Side-chain swaps in a minibinder against Abh1

The target is the Fe2OG dioxygenase domain of the tRNA demethylase Abh1 from Schizosaccharomyces pombe.

Target sequence: KAEAAIVNFYSPGDTLSAHIDESEEDLTLPLISLSMGLDCIYLIGTESRSEKPSALRLHSGDVVIMTGTSRKAFHAVPKIIPNSTPNYLLTGNKAWDGWISRKRVNFNVRQVR

Starting binder sequence: MTLIEKLRMGKADEPKVQKQIVQILQAMYAAPMKEFAEARRTGRRKKSVIVPFDGHPFIVNVLPE

All structures and binding effects described here are computed predictions, which only experiments could confirm.

1. The binder swaps His56→Val and Pro57→Thr have a positive predicted effect, and this variant becomes the running best. Both sit in the binder's second strand, which pairs with a target strand. Val56 grazes target Glu3 and Ala4, where histidine grazed only Glu3. Thr57 gives up proline's contact with target Ala4, keeps the backbone hydrogen bond to Ala5 and adds one to Glu3. Unlike proline, threonine has a backbone NH, so it plausibly extends the pairing, though either swap could be responsible.

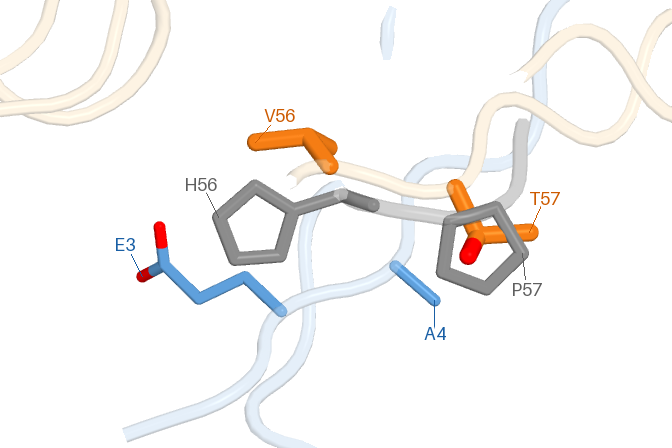
His56→Val and Pro57→Thr beside target Glu3 and Ala4, with old side chains in gray, new ones in orange and target residues in blue. Only one of the repeated predictions is pictured each time, with dashes for its possible hydrogen bonds; a bond that most other predictions lack is treated as absent in the text.

2. Glu65→Asp, at the binder's C-terminus, leaves predicted binding about the same, and the running best stands. Glutamate forms a salt bridge with target Lys103, whereas the shorter aspartate finds no lasting partner. That bridge apparently contributes little, as is common for ion pairs at flexible chain ends.

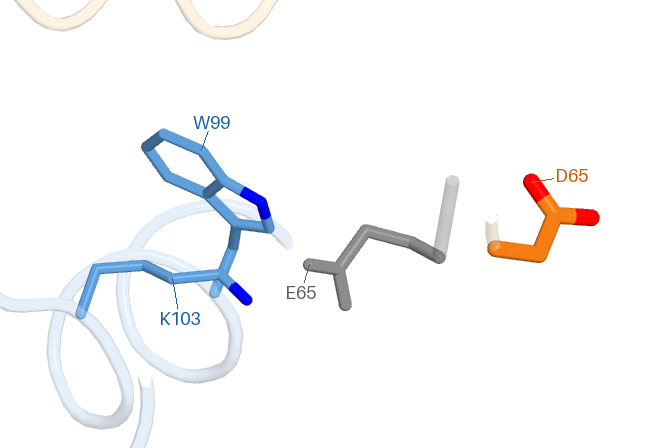
Glu65→Asp with target Trp99 and Lys103.

3. With Arg8→Lys in the binder's first helix and Val22→Tyr in its second, the variant underperforms severely in silico and is dropped. In the running best, Arg8 forms a salt bridge with target Glu3 and touches target Ile32, while Val22 rests against target Tyr88 and Leu89. The variant cannot be placed reliably on the target, so its contacts are unknown. Tyrosine may be too bulky for valine's place, but the lysine cannot be ruled out as a cause.

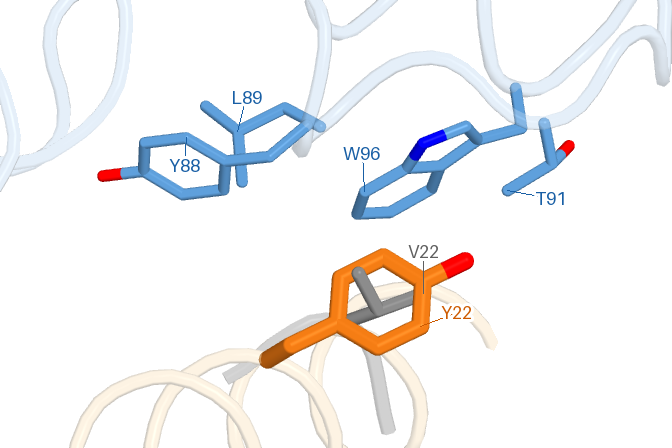
Val22→Tyr with target Tyr88, Leu89, Thr91 and Trp96.

4. Ile21→Met and Val22→Leu, both in the binder's second helix, are together predicted to be neutral and are not kept. Met21 touches target Met36 and Tyr88 as isoleucine did. Leu22 retains target Leu89 but trades Tyr88 for Thr91 and Trp96. The first helix gains contacts with target Val112 and Arg113 while losing those with Val109, Met36 and Glu3, so gains and losses may simply cancel.

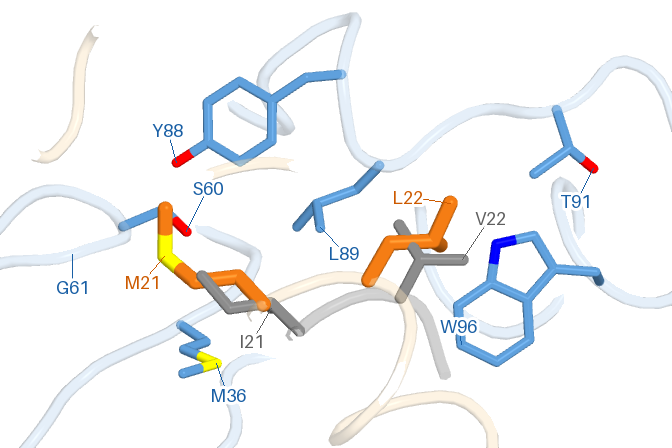
Ile21→Met and Val22→Leu among target Met36, Tyr88, Leu89, Thr91 and Trp96.

5. Ile59→Leu, in the binder's second strand, performs on a par with the running best in silico, so isoleucine stays. Either residue hydrogen-bonds to target Ala5 and Val7 through its backbone, which probably explains the tolerance. Some helix contacts rearrange, and binder Arg8 loses its salt bridge, with no net effect.

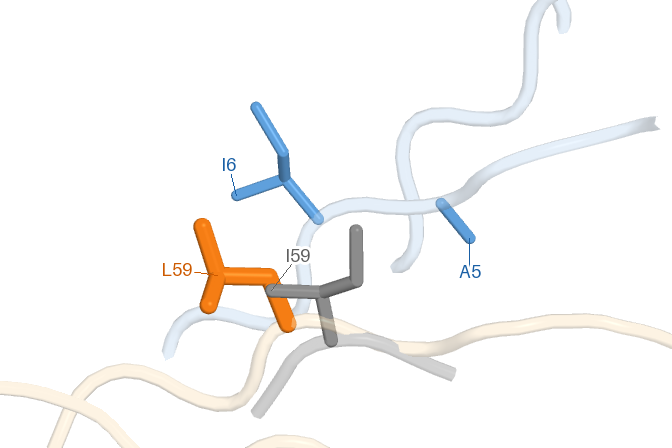
Ile59→Leu beside target Ala5 and Ile6.

6. The variant carrying Ile4→Leu and Arg8→Leu in the first helix is expected to be a slightly stronger binder, and it becomes the running best. Leu4 preserves the contact with target Val109. Leu8 gives up arginine's salt bridge to target Glu3 and its contact with target Ile32, settling against Val63 and Val109 instead. Elsewhere, binder Val56 closes on target Ala4 and binder Leu25 loses target Phe107. A nonpolar side chain plausibly suits the valine patch, although the small gain belongs to the pair.

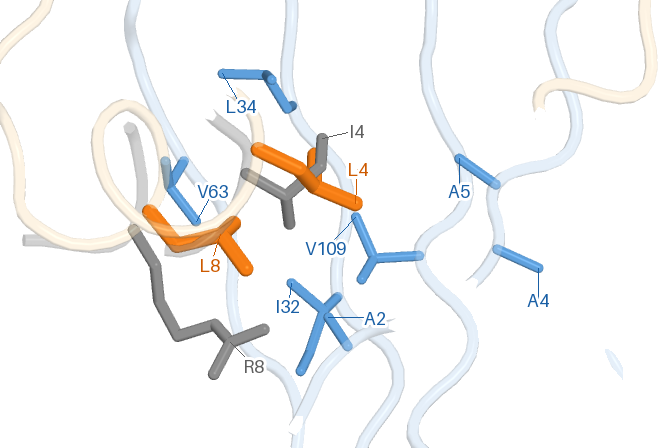
Ile4→Leu and Arg8→Leu amid target residues including Ile32, Leu34, Val63 and Val109.

7. For Gln18→Leu in the binder's second helix and Ile59→Val in its second strand, the predicted effect is negative, and neither is kept. Leu18 still meets target Tyr88, and Val59 retains both the backbone bonds to target Ala5 and Val7 and the contact with Ile6. Binder Val22 and Val56 lose target Tyr88 and Ala4 respectively, while binder Leu4 gains target Glu3. These modest shifts do not clearly explain the decline.

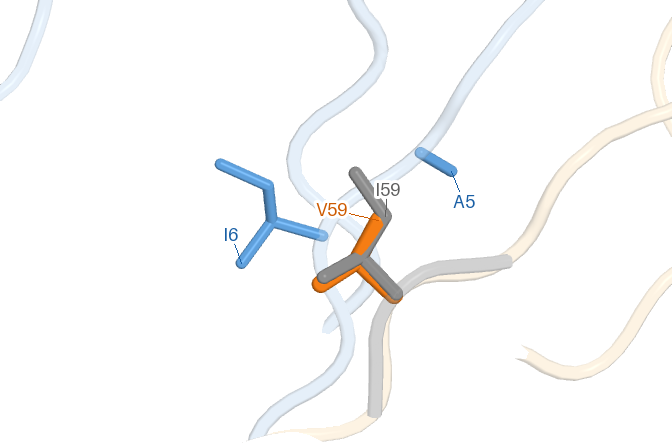
Ile59→Val beside target Ala5 and Ile6.

8. Combining Gln26→Ile in the second helix with Val60→Ile in the second strand is expected to give a weaker binder, so the running best holds. Position 26 still lies against target Trp96, and position 60 against target Val7 and Phe9. The binder's N-terminal end picks up target Lys1, but binder Met28 loses target Phe9. The larger Ile60 might crowd Met28 away from that ring, though the loss of glutamine could matter as much.

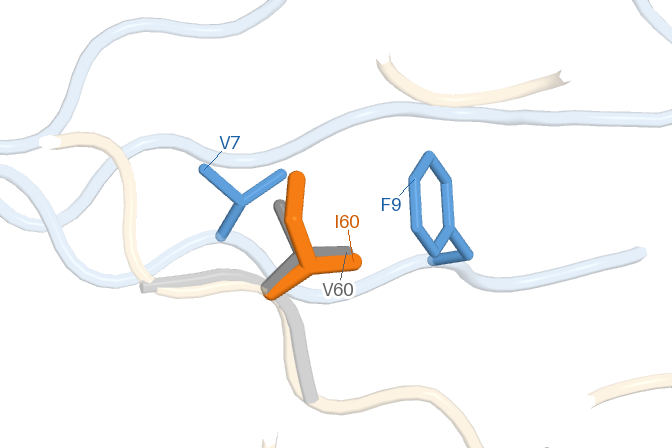
Val60→Ile with target Val7 and Phe9.

9. Tyr29→Phe, in the binder's second helix, makes no appreciable difference to predicted binding and is set aside. The ring stays against target Trp96 and Trp99 and now also reaches Ala95. This suggests that the aromatic ring does the work here and the hydroxyl is dispensable.

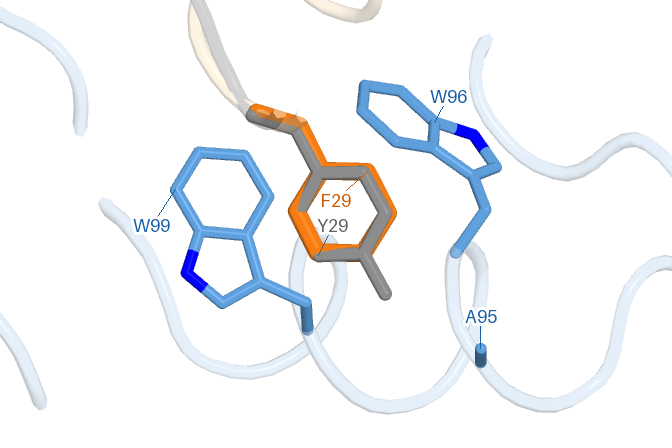
Tyr29→Phe with target Ala95, Trp96 and Trp99.

10. Gln26→Tyr in the binder's second helix and Phe58→Leu in its second strand have a strongly negative predicted effect and are discarded. Tyr26 keeps glutamine's contact with target Trp96. Phe58 spans target Ala5, Val7 and Phe107, whereas leucine no longer reaches Ala5. Binder Met28 also loses target Phe107, and the first helix changes several partners. Removing the ring may leave the hydrophobic center underfilled, but position 26 has now changed in two underperforming variants and could share the blame.

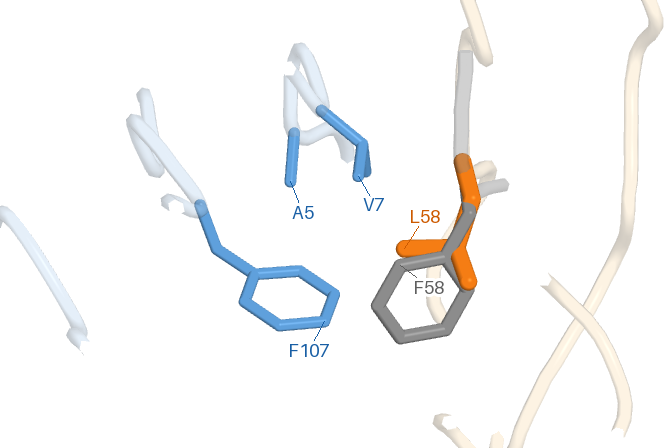
Phe58→Leu with target Ala5, Val7 and Phe107.

11. With Pro32→Ile in the binder's second helix and Phe58→Tyr in its second strand, the variant outperforms the running best by a wide margin in silico and replaces it. Proline has no lasting contact with the target, while the new isoleucine lies against target Phe9 and Trp99. Tyr58 covers target Ala5, Val7 and Phe107 just as phenylalanine did. The contacts point toward position 32, where isoleucine adds nonpolar surface between aromatic rings and may also relieve a proline's distortion of the helix, but this variant alone cannot separate the swaps.

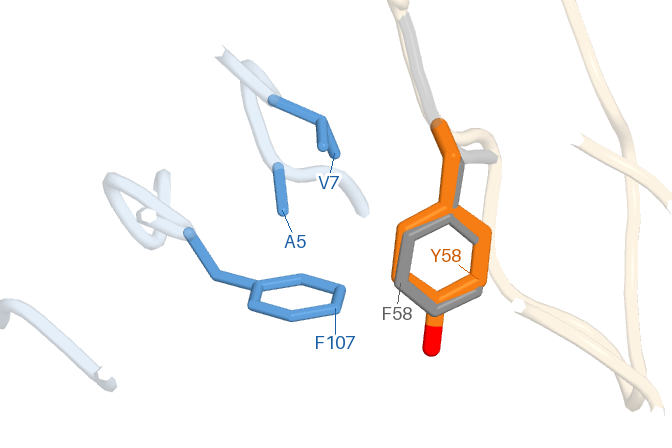
Phe58→Tyr with target Ala5, Val7 and Phe107.

12. Thr2→Ser and Pro64→Asp, in the loops at the binder's two ends, leave the prediction essentially unchanged and are not adopted. Position 2 has no stable target partner in either form, and Asp64 loses only proline's glancing touch on target Phe9. Binder Glu65 now meets target Tyr10 but also approaches the like-charged Asp14, while binder Leu25 gains target Phe9. The swapped positions appear peripheral.

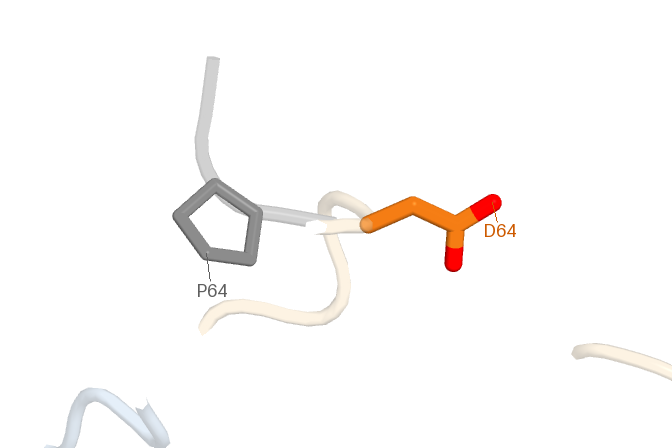
Pro64→Asp, with the old binder overlaid on the new pose and no target residue near enough to draw.

13. A much weaker binder is expected from Ile21→Lys in the second helix together with Ile59→Asp in the second strand, and both isoleucines stay. Lys21 still touches target Met36 and Tyr88 and even hydrogen-bonds to Tyr88. Asp59 maintains the backbone pairing with target Ala5 and Val7 and touches Ile6. Lost contacts therefore do not explain the result. A likely cost is stripping water from charged groups beside nonpolar residues, and aspartate is also a poor strand former.

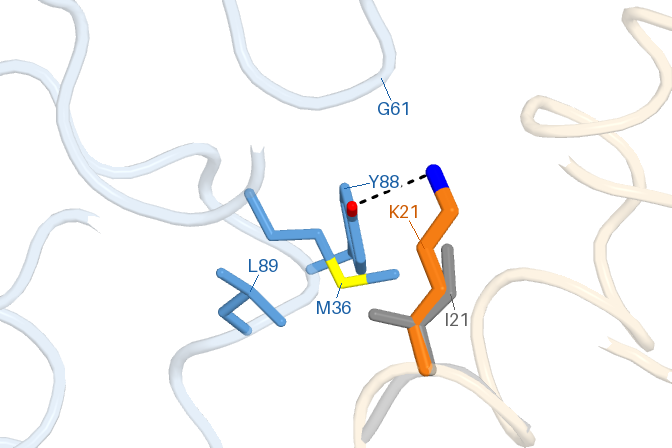
Ile21→Lys among target Met36, Gly61, Tyr88 and Leu89.

14. The predicted effect of Leu63→Pro, in the loop after the binder's second strand, is positive, making this the running best. Leucine has no persistent target contact in the preceding design, whereas proline rests against target Phe9. Binder Leu4 and Val56 also gain contacts with target Ala2 and Glu3 respectively. Proline pairs well with aromatic rings and restricts the backbone, so it may hold the tail in position.

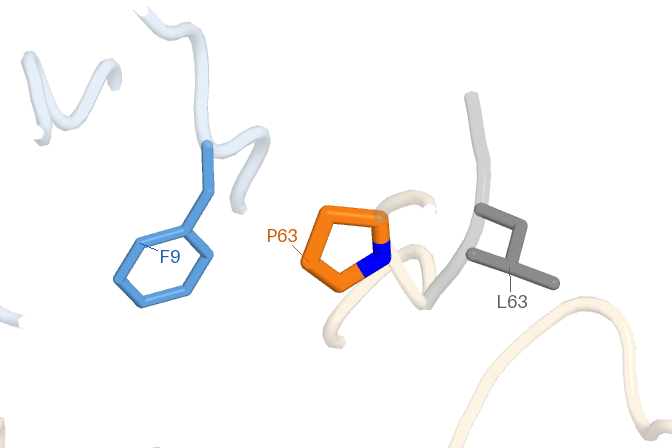
Leu63→Pro beside target Phe9.

15. Tyr29→Phe in the binder's second helix and Ile59→Trp in its second strand come out level with the running best in silico and are not kept. Phe29 stays against target Trp96 and Trp99. Trp59 keeps the backbone bonds to target Ala5 and Val7 and the contact with Ile6. There seems to be room for a large side chain here, but the added bulk finds no new partner.

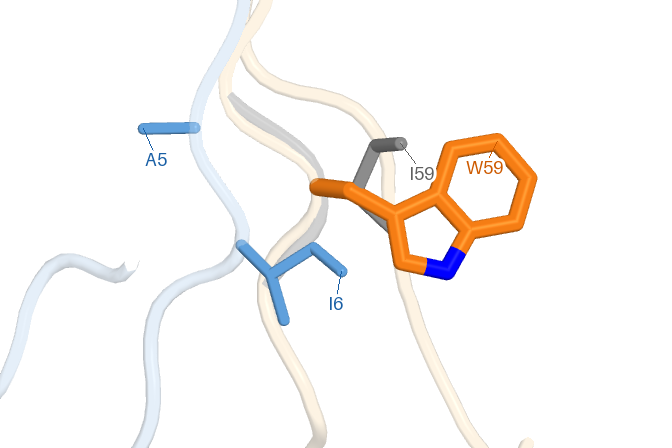
Ile59→Trp beside target Ala5 and Ile6.

16. Pairing Tyr29→Phe with Thr57→Phe, in the binder's second strand, has a neutral predicted effect, and the running best remains. Phe29 adds target Ala95 to its tryptophan neighbors, and Phe57 preserves threonine's backbone bonds to target Glu3 and Ala5. A few contacts lapse elsewhere, including that of binder Leu25 with target Leu89. Position 57 appears to act mainly through its backbone.

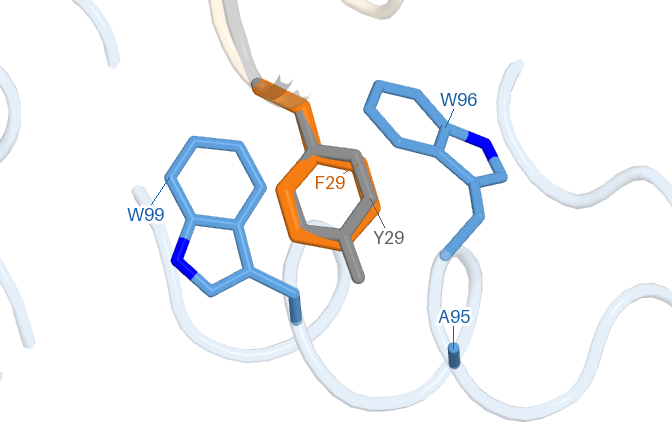
Tyr29→Phe beside target Ala95, Trp96 and Trp99.

17. Predicted binding hardly moves with Phe36→His in the binder's second helix and Pro52→Asn in its first strand, so neither is carried forward. Neither position engages the target consistently, before or after. Binder Leu4 and Val56 lose contacts with the target's N-terminal residues at no evident cost. Removing a proline is apparently no benefit in itself.

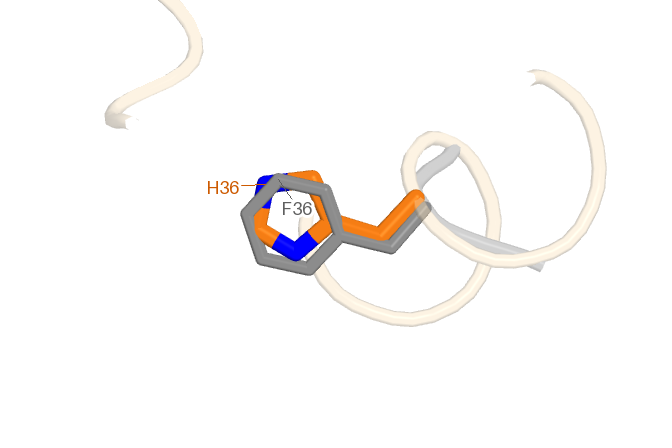
Phe36→His, with no target residue near enough to draw.

18. Tyr58→Phe, which restores the binder's starting residue in the second strand, matches the running best in silico, and tyrosine stays. Both rings cover target Ala5, Val7 and Phe107, so the hydroxyl seems unimportant. This reversal implies that the large gain in variant 11 comes mainly from Pro32→Ile.

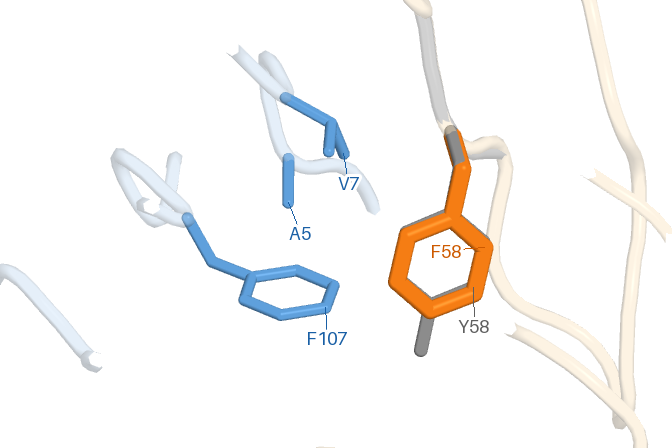
Tyr58→Phe with target Ala5, Val7 and Phe107.

The best design overall is variant 14, which is expected to be a much stronger binder than the start. It carries Ile4→Leu, Arg8→Leu, Pro32→Ile, His56→Val, Pro57→Thr, Phe58→Tyr and Leu63→Pro.

Final binder sequence: MTLLEKLLMGKADEPKVQKQIVQILQAMYAAIMKEFAEARRTGRRKKSVIVPFDGVTYIVNVPPE

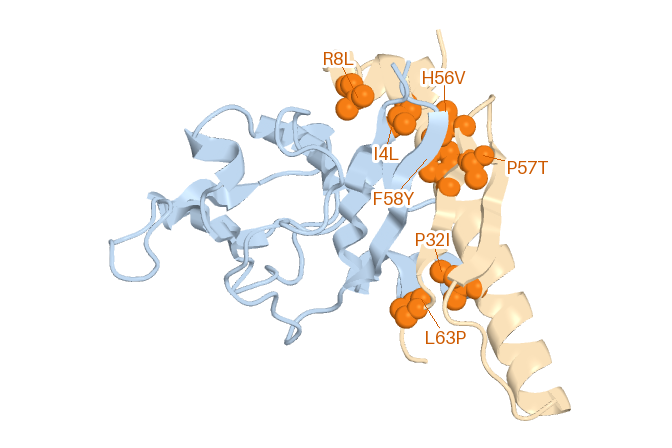
The whole final complex, with the target in pale blue, the binder in pale orange and side chains that differ from the start as orange spheres.

Against this target, the predictions favor a paired strand alongside a broad hydrophobic face. Binder positions 57, 59 and 61 hydrogen-bond through their backbones to target Glu3, Ala5 and Val7. Strand-forming residues suit this stretch, with Val56 and Thr57 together preferred over histidine and proline. Side-chain identity is fairly flexible, since phenylalanine is tolerated at 57 and leucine or tryptophan at 59. At binder position 58, the favored designs lay phenylalanine or tyrosine over target Ala5, Val7 and Phe107. Binder Val60 and Pro63 meet target Phe9, and that proline gives a predicted gain on its own.

On the helices, the predictions most clearly favor isoleucine over proline at binder position 32, against target Phe9 and Trp99. Either tyrosine or phenylalanine serves at 29, beside target Trp96 and Trp99. Binder Ile21, Val22, Leu25 and Met28 supply the nonpolar surface facing target Met36, Tyr88, Leu89, Trp96 and Phe107. Leucines at binder positions 4, 7 and 8 cover target Leu34, Met36, Val63 and Val109, and salt bridges from binder positions 8 and 65 appear dispensable.

What the predictions disfavor comes from paired swaps, so individual blame is uncertain. The largest losses accompany charges at binder positions 21 and 59, tyrosine at 22 with lysine at 8, and leucine at 58 with tyrosine at 26. Smaller but clear losses follow Leu18 with Val59 and Ile26 with Ile60, which argues for keeping the binder's glutamines at 18 and 26. Added hydrophobicity seems to be favored chiefly where it reaches nonpolar target surface that the previous residue left uncovered.